Mutations in a minibinder designed against a Ppx/GppA phosphatase domain-containing protein

The target was a Ppx/GppA phosphatase domain-containing protein from Pseudomonadota.

Target sequence: MSITLHIGQEQTTVTSDASTLVLDLGSTRTAHAFFRHTPPTLGELENAIMAVEDEVTRARSLVAGDPTLETTGMAIREIALLAGVRDQPVMELSIEAVERMFDLLAALVQGRPASSAGLPNTREFAATLLILREFMHHLQFAAIRIADTDA

Starting binder sequence: SLDEEVRQFVYDFLYQFRWFYEMRFKRLLEKAESGSLTEEDVREFIEAFRRFIEREVERFERRLREQ

Predicted complex (target, then binder):
Amino acid sequence: MSITLHIGQEQTTVTSDASTLVLDLGSTRTAHAFFRHTPPTLGELENAIMAVEDEVTRARSLVAGDPTLETTGMAIREIALLAGVRDQPVMELSIEAVERMFDLLAALVQGRPASSAGLPNTREFAATLLILREFMHHLQFAAIRIADTDA
Amino acid sequence: SLDEEVRQFVYDFLYQFRWFYEMRFKRLLEKAESGSLTEEDVREFIEAFRRFIEREVERFERRLREQ
């Protein structure tokens, strides 16, 4: 059994065989709701973390059967490529890699020199990465499988 | 069950606290050790820590009610 995660601009959907749950999270929606600065301030990121956690945990009932996590979204594929996952038709992005990416974002937020390690400096990227991190952690997914959209 | 709710809360809390520690506690200590600490730094830390704890307690209480 699988669950499909799609992080869109205005909505995030969690789709099982039986149903789709719509979360009020999105790259644009979340960025505009919480981030006034580019990069976000630490306080803005902290506020967003709290709200995103509350929202992603709404999906707990859909994941009760230990499903696999999948996506075809280009935003998550971009995160995987930046994290060093080999570019191939089907990729896998581990929670450990997502955490490393989030640590780089944190460094950017704090103005550290390593912040330019190739991360997009946009509020939308920060929001997308945050949503993915919170979803995978709190719903206990070790990895997300990224399929080719043209397949 | 109460056991499962406590385990889940502790799992979630420790995850967010580790990040909060790295971003706020460590930074505050670094400034104190380098002599660059300001009163505003301390005020910001206190506000952020209070908000973090209040949020985590509220979340735990909410989850217990939903049992």

All structures and binding effects described here came from computation, and none was measured.

Trial 1 mutated the starting binder from W to F at position 19 and E to K at 22 in helix 1, and from R to H at 55 and R to L at 59 in helix 2. The result was predicted to bind better and became the incumbent, the best design so far. F19 still lay against the target's hydrophobic I49 and F102, exchanging L42 and L45 for A106. K22 formed a salt bridge with target D103, where E22 had made no stable contact. H55 traded a salt bridge with target D54 for hydrogen bonds to E53 and the M50 backbone, while L59 rested against E53 without the former salt bridge. No mutation could be credited individually.

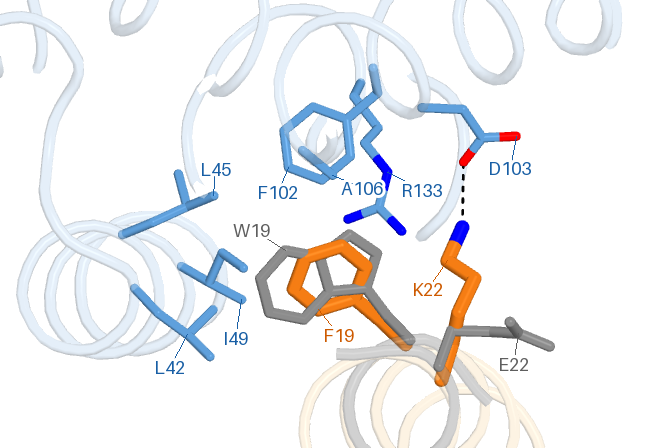
W to F at position 19 and E to K at 22 near target I49, F102, D103 and A106, with old side chains gray, new ones orange and target residues blue. The close-ups each come from a single predicted structure, whose polar contacts are dashed; the description keeps to bonds found in a majority of the models.

Trial 2 changed R to Y at position 51 and L to E at 59, and the predicted effect was strongly negative. Y51 lay against target M50 but lacked the arginine's hydrogen bond to N47. E59 placed a negative charge beside target D54, so repulsion plausibly contributed.

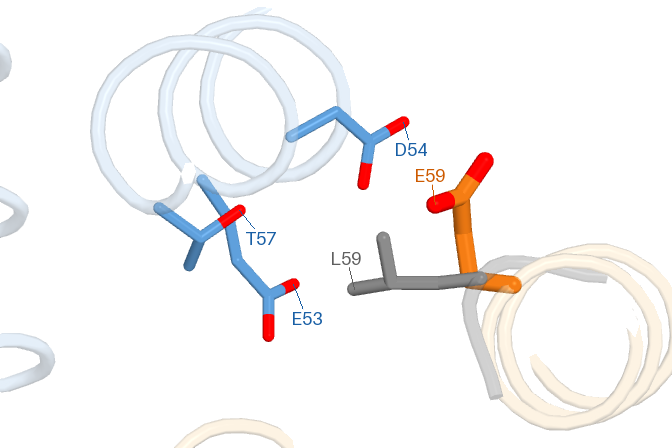
L to E at position 59, with target E53, D54 and T57.

In trial 3, Y to S at position 11 and R to M at 24 were together predicted to impair binding greatly. Y11 had lain against target H137 and Q140, whereas the small serine only grazed H137. M24 retained contact with target L42 but, being uncharged, lost the salt bridge with E46. Either loss could have been responsible.

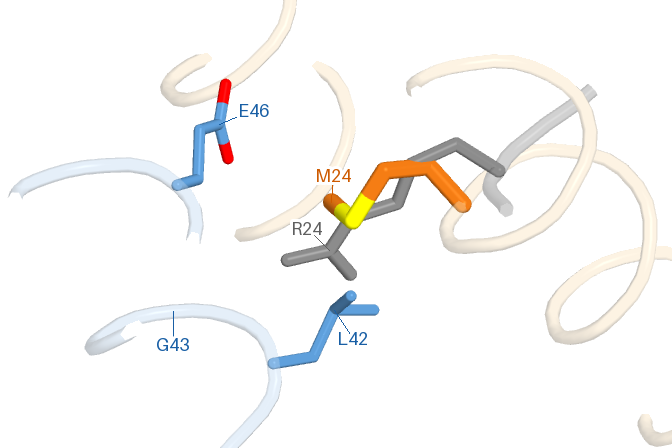
R to M at position 24, with target L42, G43 and E46.

Trial 4 changed only R to V at position 24 and was computed to be highly unfavorable. No reliable complex emerged, so the new contacts could not be read. Arginine had probably suited this site because its long chain lay against target L42 while its charged tip reached E46, a combination valine cannot offer.

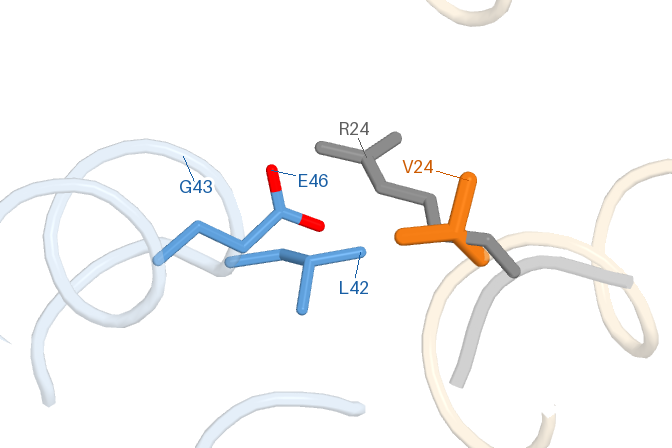
R to V at position 24, with target L42, G43 and E46.

Trial 5 combined Q to Y at position 8, Q to F at 16, R to E at 51 and R to A at 63, giving a design predicted to bind far worse. Its placement on the target was again uncertain. In the incumbent, Q8 had hydrogen-bonded to the target's H138 backbone, Q16 to E134 and H138, and R51 to N47, while R63 sat near the like-charged R60. Phenylalanine could not have replaced the polar bonds of Q16, but the cause remained unresolved.

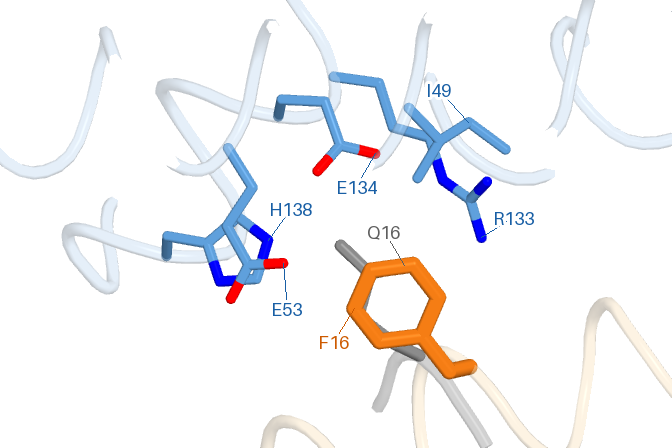
Q to F at position 16, with target E53, E134 and H138.

Trial 6 changed E to R at position 56, in helix 2, and was predicted to improve binding. E56 had sat close to the target's similarly negative E53, and R56 formed a salt bridge with it. Turning repulsion into attraction was the likely benefit. Nearby, binder Q16 gained a hydrogen bond to E53, and H55 moved its own from E53 to D54. This design became the incumbent.

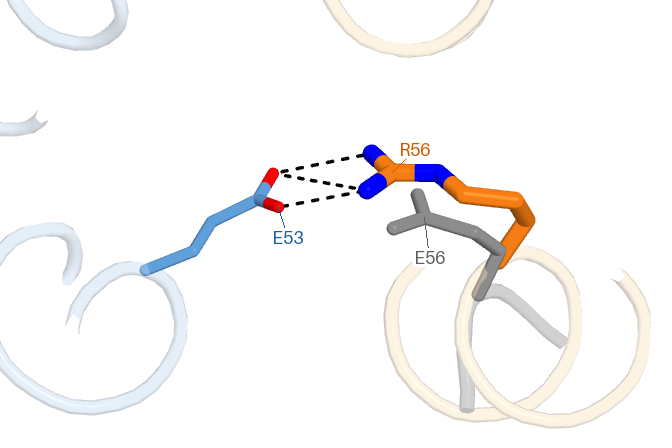
E to R at position 56, with target E53.

Trial 7 paired Q to N at position 8 with R to T at 51, and the predicted effect was neutral. The shorter N8 lost hydrogen bonds to target Q140 and the H138 backbone and touched R60 instead. T51 kept contact with target M50 but no longer bonded to N47. New bonds from binder D12 to target R60 and H137 may have compensated. Neither mutation was kept.

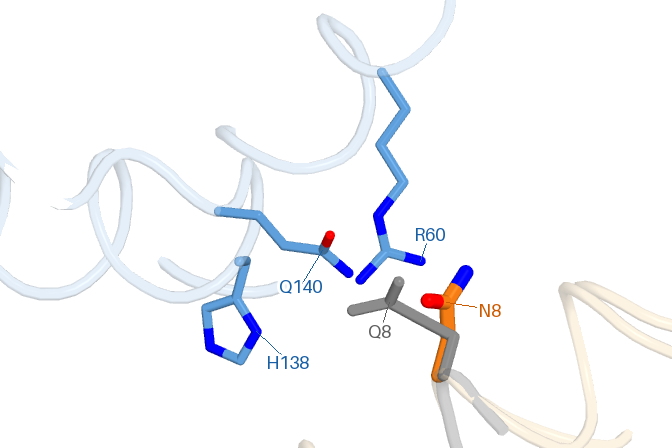
Q to N at position 8, with target R60, H138 and Q140.

In trial 8, R to P at position 27 left predicted binding essentially unchanged. Both residues only brushed target Q110, so little contact was at stake, although proline generally disrupts helices. The incumbent stayed.

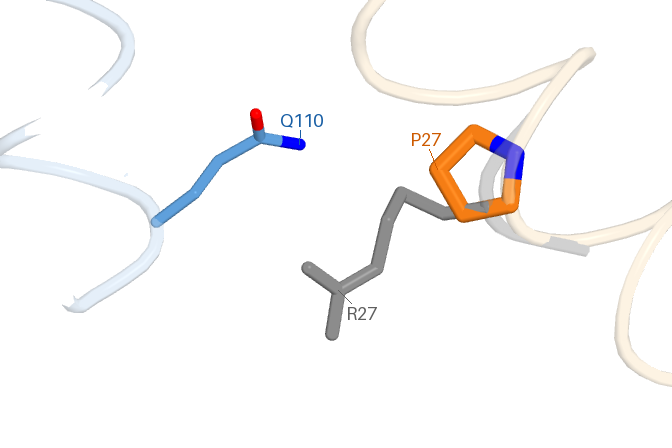
R to P at position 27, with target Q110.

Trial 9 reverted H to R at position 55, which was computed to be unfavorable. Arginine still lay against target M50 but lacked histidine's hydrogen bonds to D54 and the M50 backbone, and binder R51 lost its bond to N47. The compact ring apparently fitted this site better, despite the acidic surroundings.

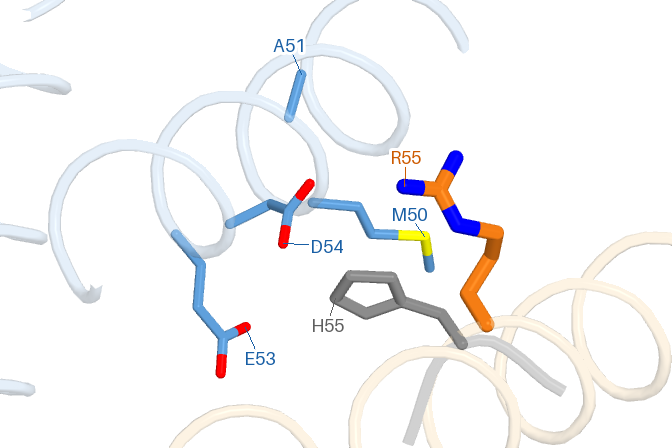
H to R at position 55, with target M50, E53 and D54.

Trial 10 introduced F to S at position 19 and R to H at 24, and the pair was predicted to bind much worse. S19 hydrogen-bonded to target R133 but left the hydrophobic surface of I49, F102 and A106. H24 still touched target L42 and hydrogen-bonded to E46, without a salt bridge. The new bonds seemed poor substitutes for nonpolar packing and charge pairing.

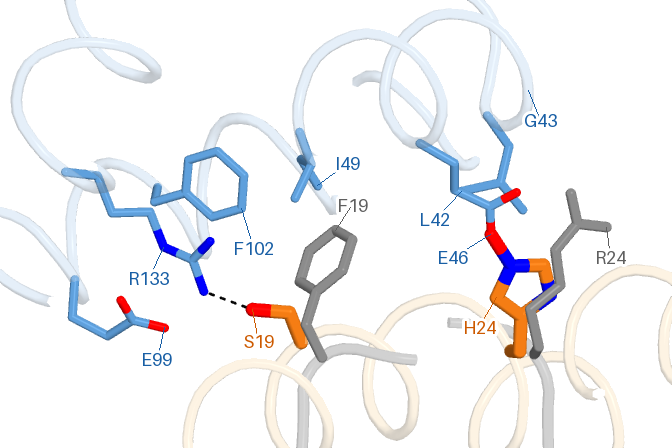
F to S at position 19 and R to H at 24, with target L42, E46, I49, F102 and R133.

For trial 11, comprising Q to S at position 8, F to L at 19, R to Y at 51 and R to Q at 56, the predicted effect was markedly negative. S8 made no lasting contact, and L19 reached target F102 but not I49 or A106. Y51 lost the hydrogen bond to target N47, and Q56 the salt bridge with E53. Every site gave something up, so their shares could not be separated.

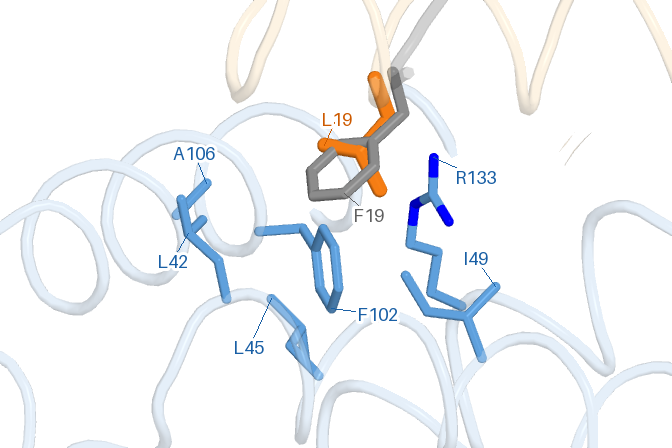
F to L at position 19, with target I49, F102 and A106.

Trial 12, E to Q at position 4, was computed to be neutral and was not retained. Neither residue steadily touched the target, which probably explained why removing the charge mattered little.

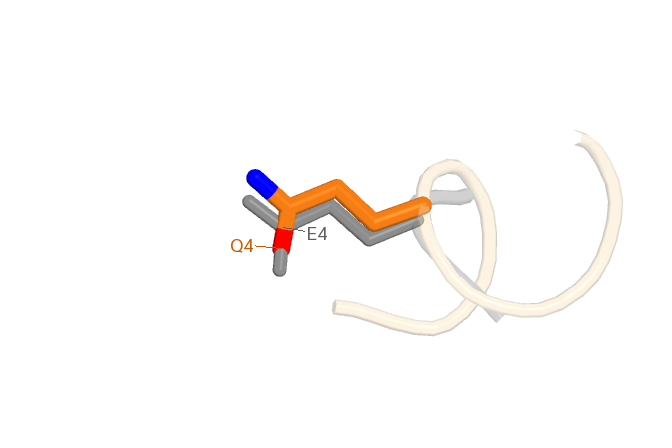
E to Q at position 4, with no target residue near enough to be drawn.

Trial 13 made Q to N at position 8 and L to V at 37, which together were predicted to improve binding. N8 kept the hydrogen bond to target Q140 but lost that to the H138 backbone, and loop position 37 had no stable target contact before or after. Elsewhere, binder D12 bonded to target H137, Q16 bonded to R133 and R18 met E99, while E5 and Y11 lost contacts. The mutated residues' own contacts did not explain the gain, and N8 had been part of a neutral pair in trial 7. Both mutations passed into the new incumbent.

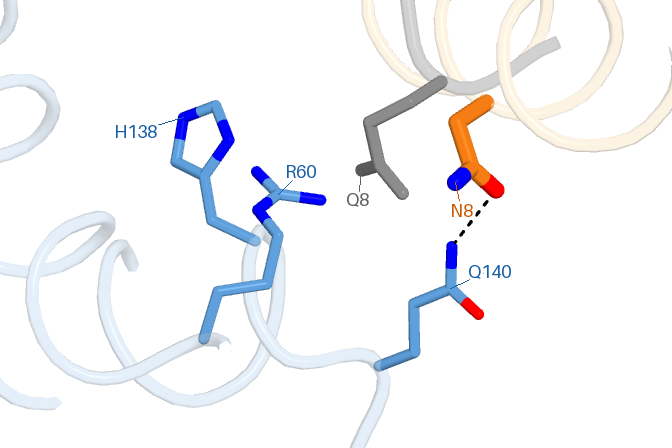
Q to N at position 8, with target R60, H138 and Q140.

In trial 14, D to I at position 12 and L to V at 59 made little difference to predicted binding. I12 lay against target H138, shedding both an unfavorable charge near E53 and a hydrogen bond to H137. V59 lost leucine's contact with target E53 and scarcely reached D54. Gains and losses may have cancelled, and the incumbent remained.

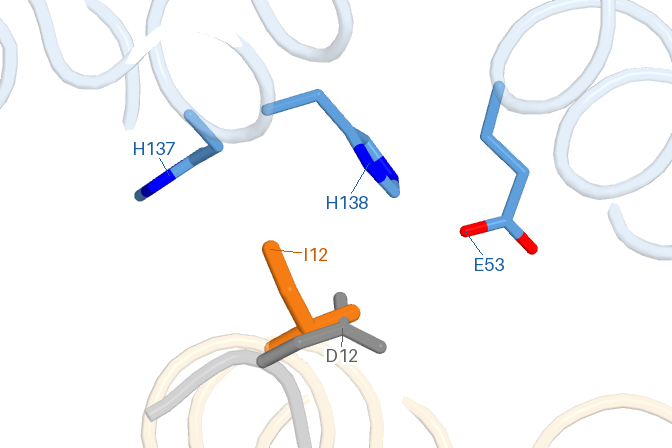
D to I at position 12, with target E53, H137 and H138.

Trial 15 combined R to P at position 27 with E to A at 47 and was predicted to impair binding. Unlike in trial 8, R27 now had a hydrogen bond to target Q110, which proline could not keep. That might account for the difference, although position 47, which had no stable target contact with either residue, could have acted indirectly.

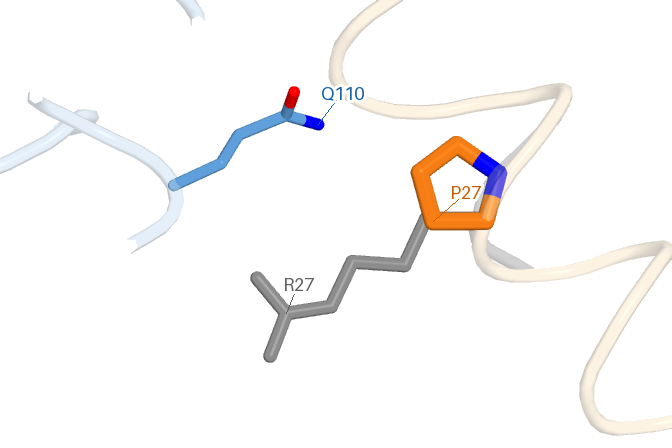
R to P at position 27, with target Q110.

Trial 16 changed R to K at position 7 and L to K at 29, with no appreciable predicted effect. Neither position engaged the target consistently before or after, and the mutations were not kept.

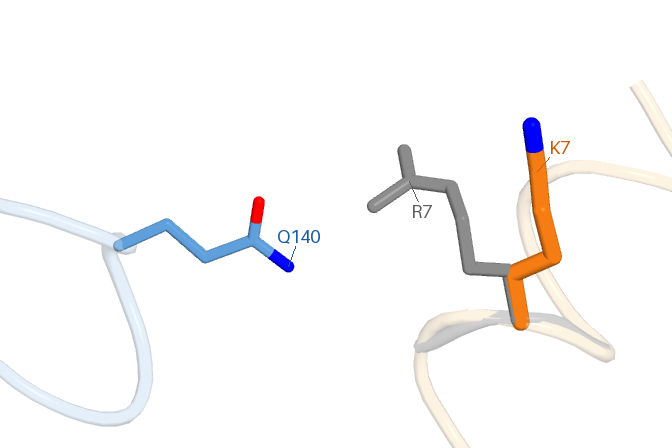
R to K at position 7, with target Q140.

The best design was the incumbent from trial 13, which also carried the mutations of trials 1 and 6. It was predicted to bind far better than the starting binder, with a confidently modelled interface.

Final binder sequence: SLDEEVRNFVYDFLYQFRFFYKMRFKRLLEKAESGSVTEEDVREFIEAFRRFIEHRVELFERRLREQ

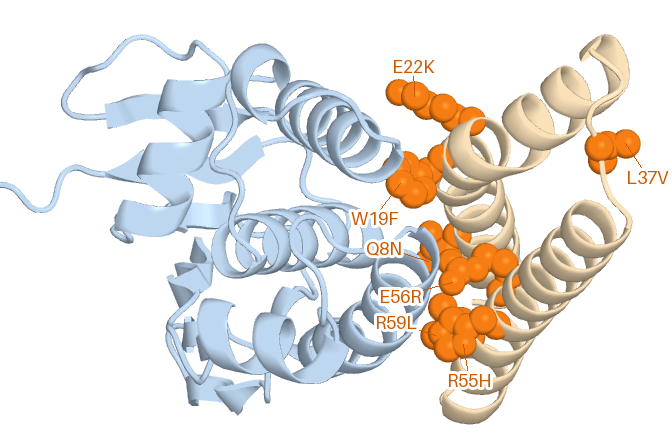
The final complex, with the target pale blue, the binder pale orange and side chains that differ from the start as orange spheres.

Overall, the predictions favored a hydrophobic center on helix 1, with an aromatic residue at binder position 19 against target L45, I49, F102 and A106, and M23 against L42, A106 and Q110. Around it they favored positive side chains facing target acids. The clearest cases were R24 at E46 and R56 at E53, accompanied by K22 at D103, R18 at E99 and D103, and R62 at D54. Histidine was preferred to arginine at binder position 55, beside target M50 and D54. Binder Y11 and Y15 against target H137, and hydrogen bonds from N8, Q16, R27 and R51, were also present, though their separate contributions were not established. The predictions argued against replacing R24 or placing acidic residues beside target E53 and D54 at positions 56 and 59, and, from combined mutations only, against small or nonaromatic side chains at 11 and 19.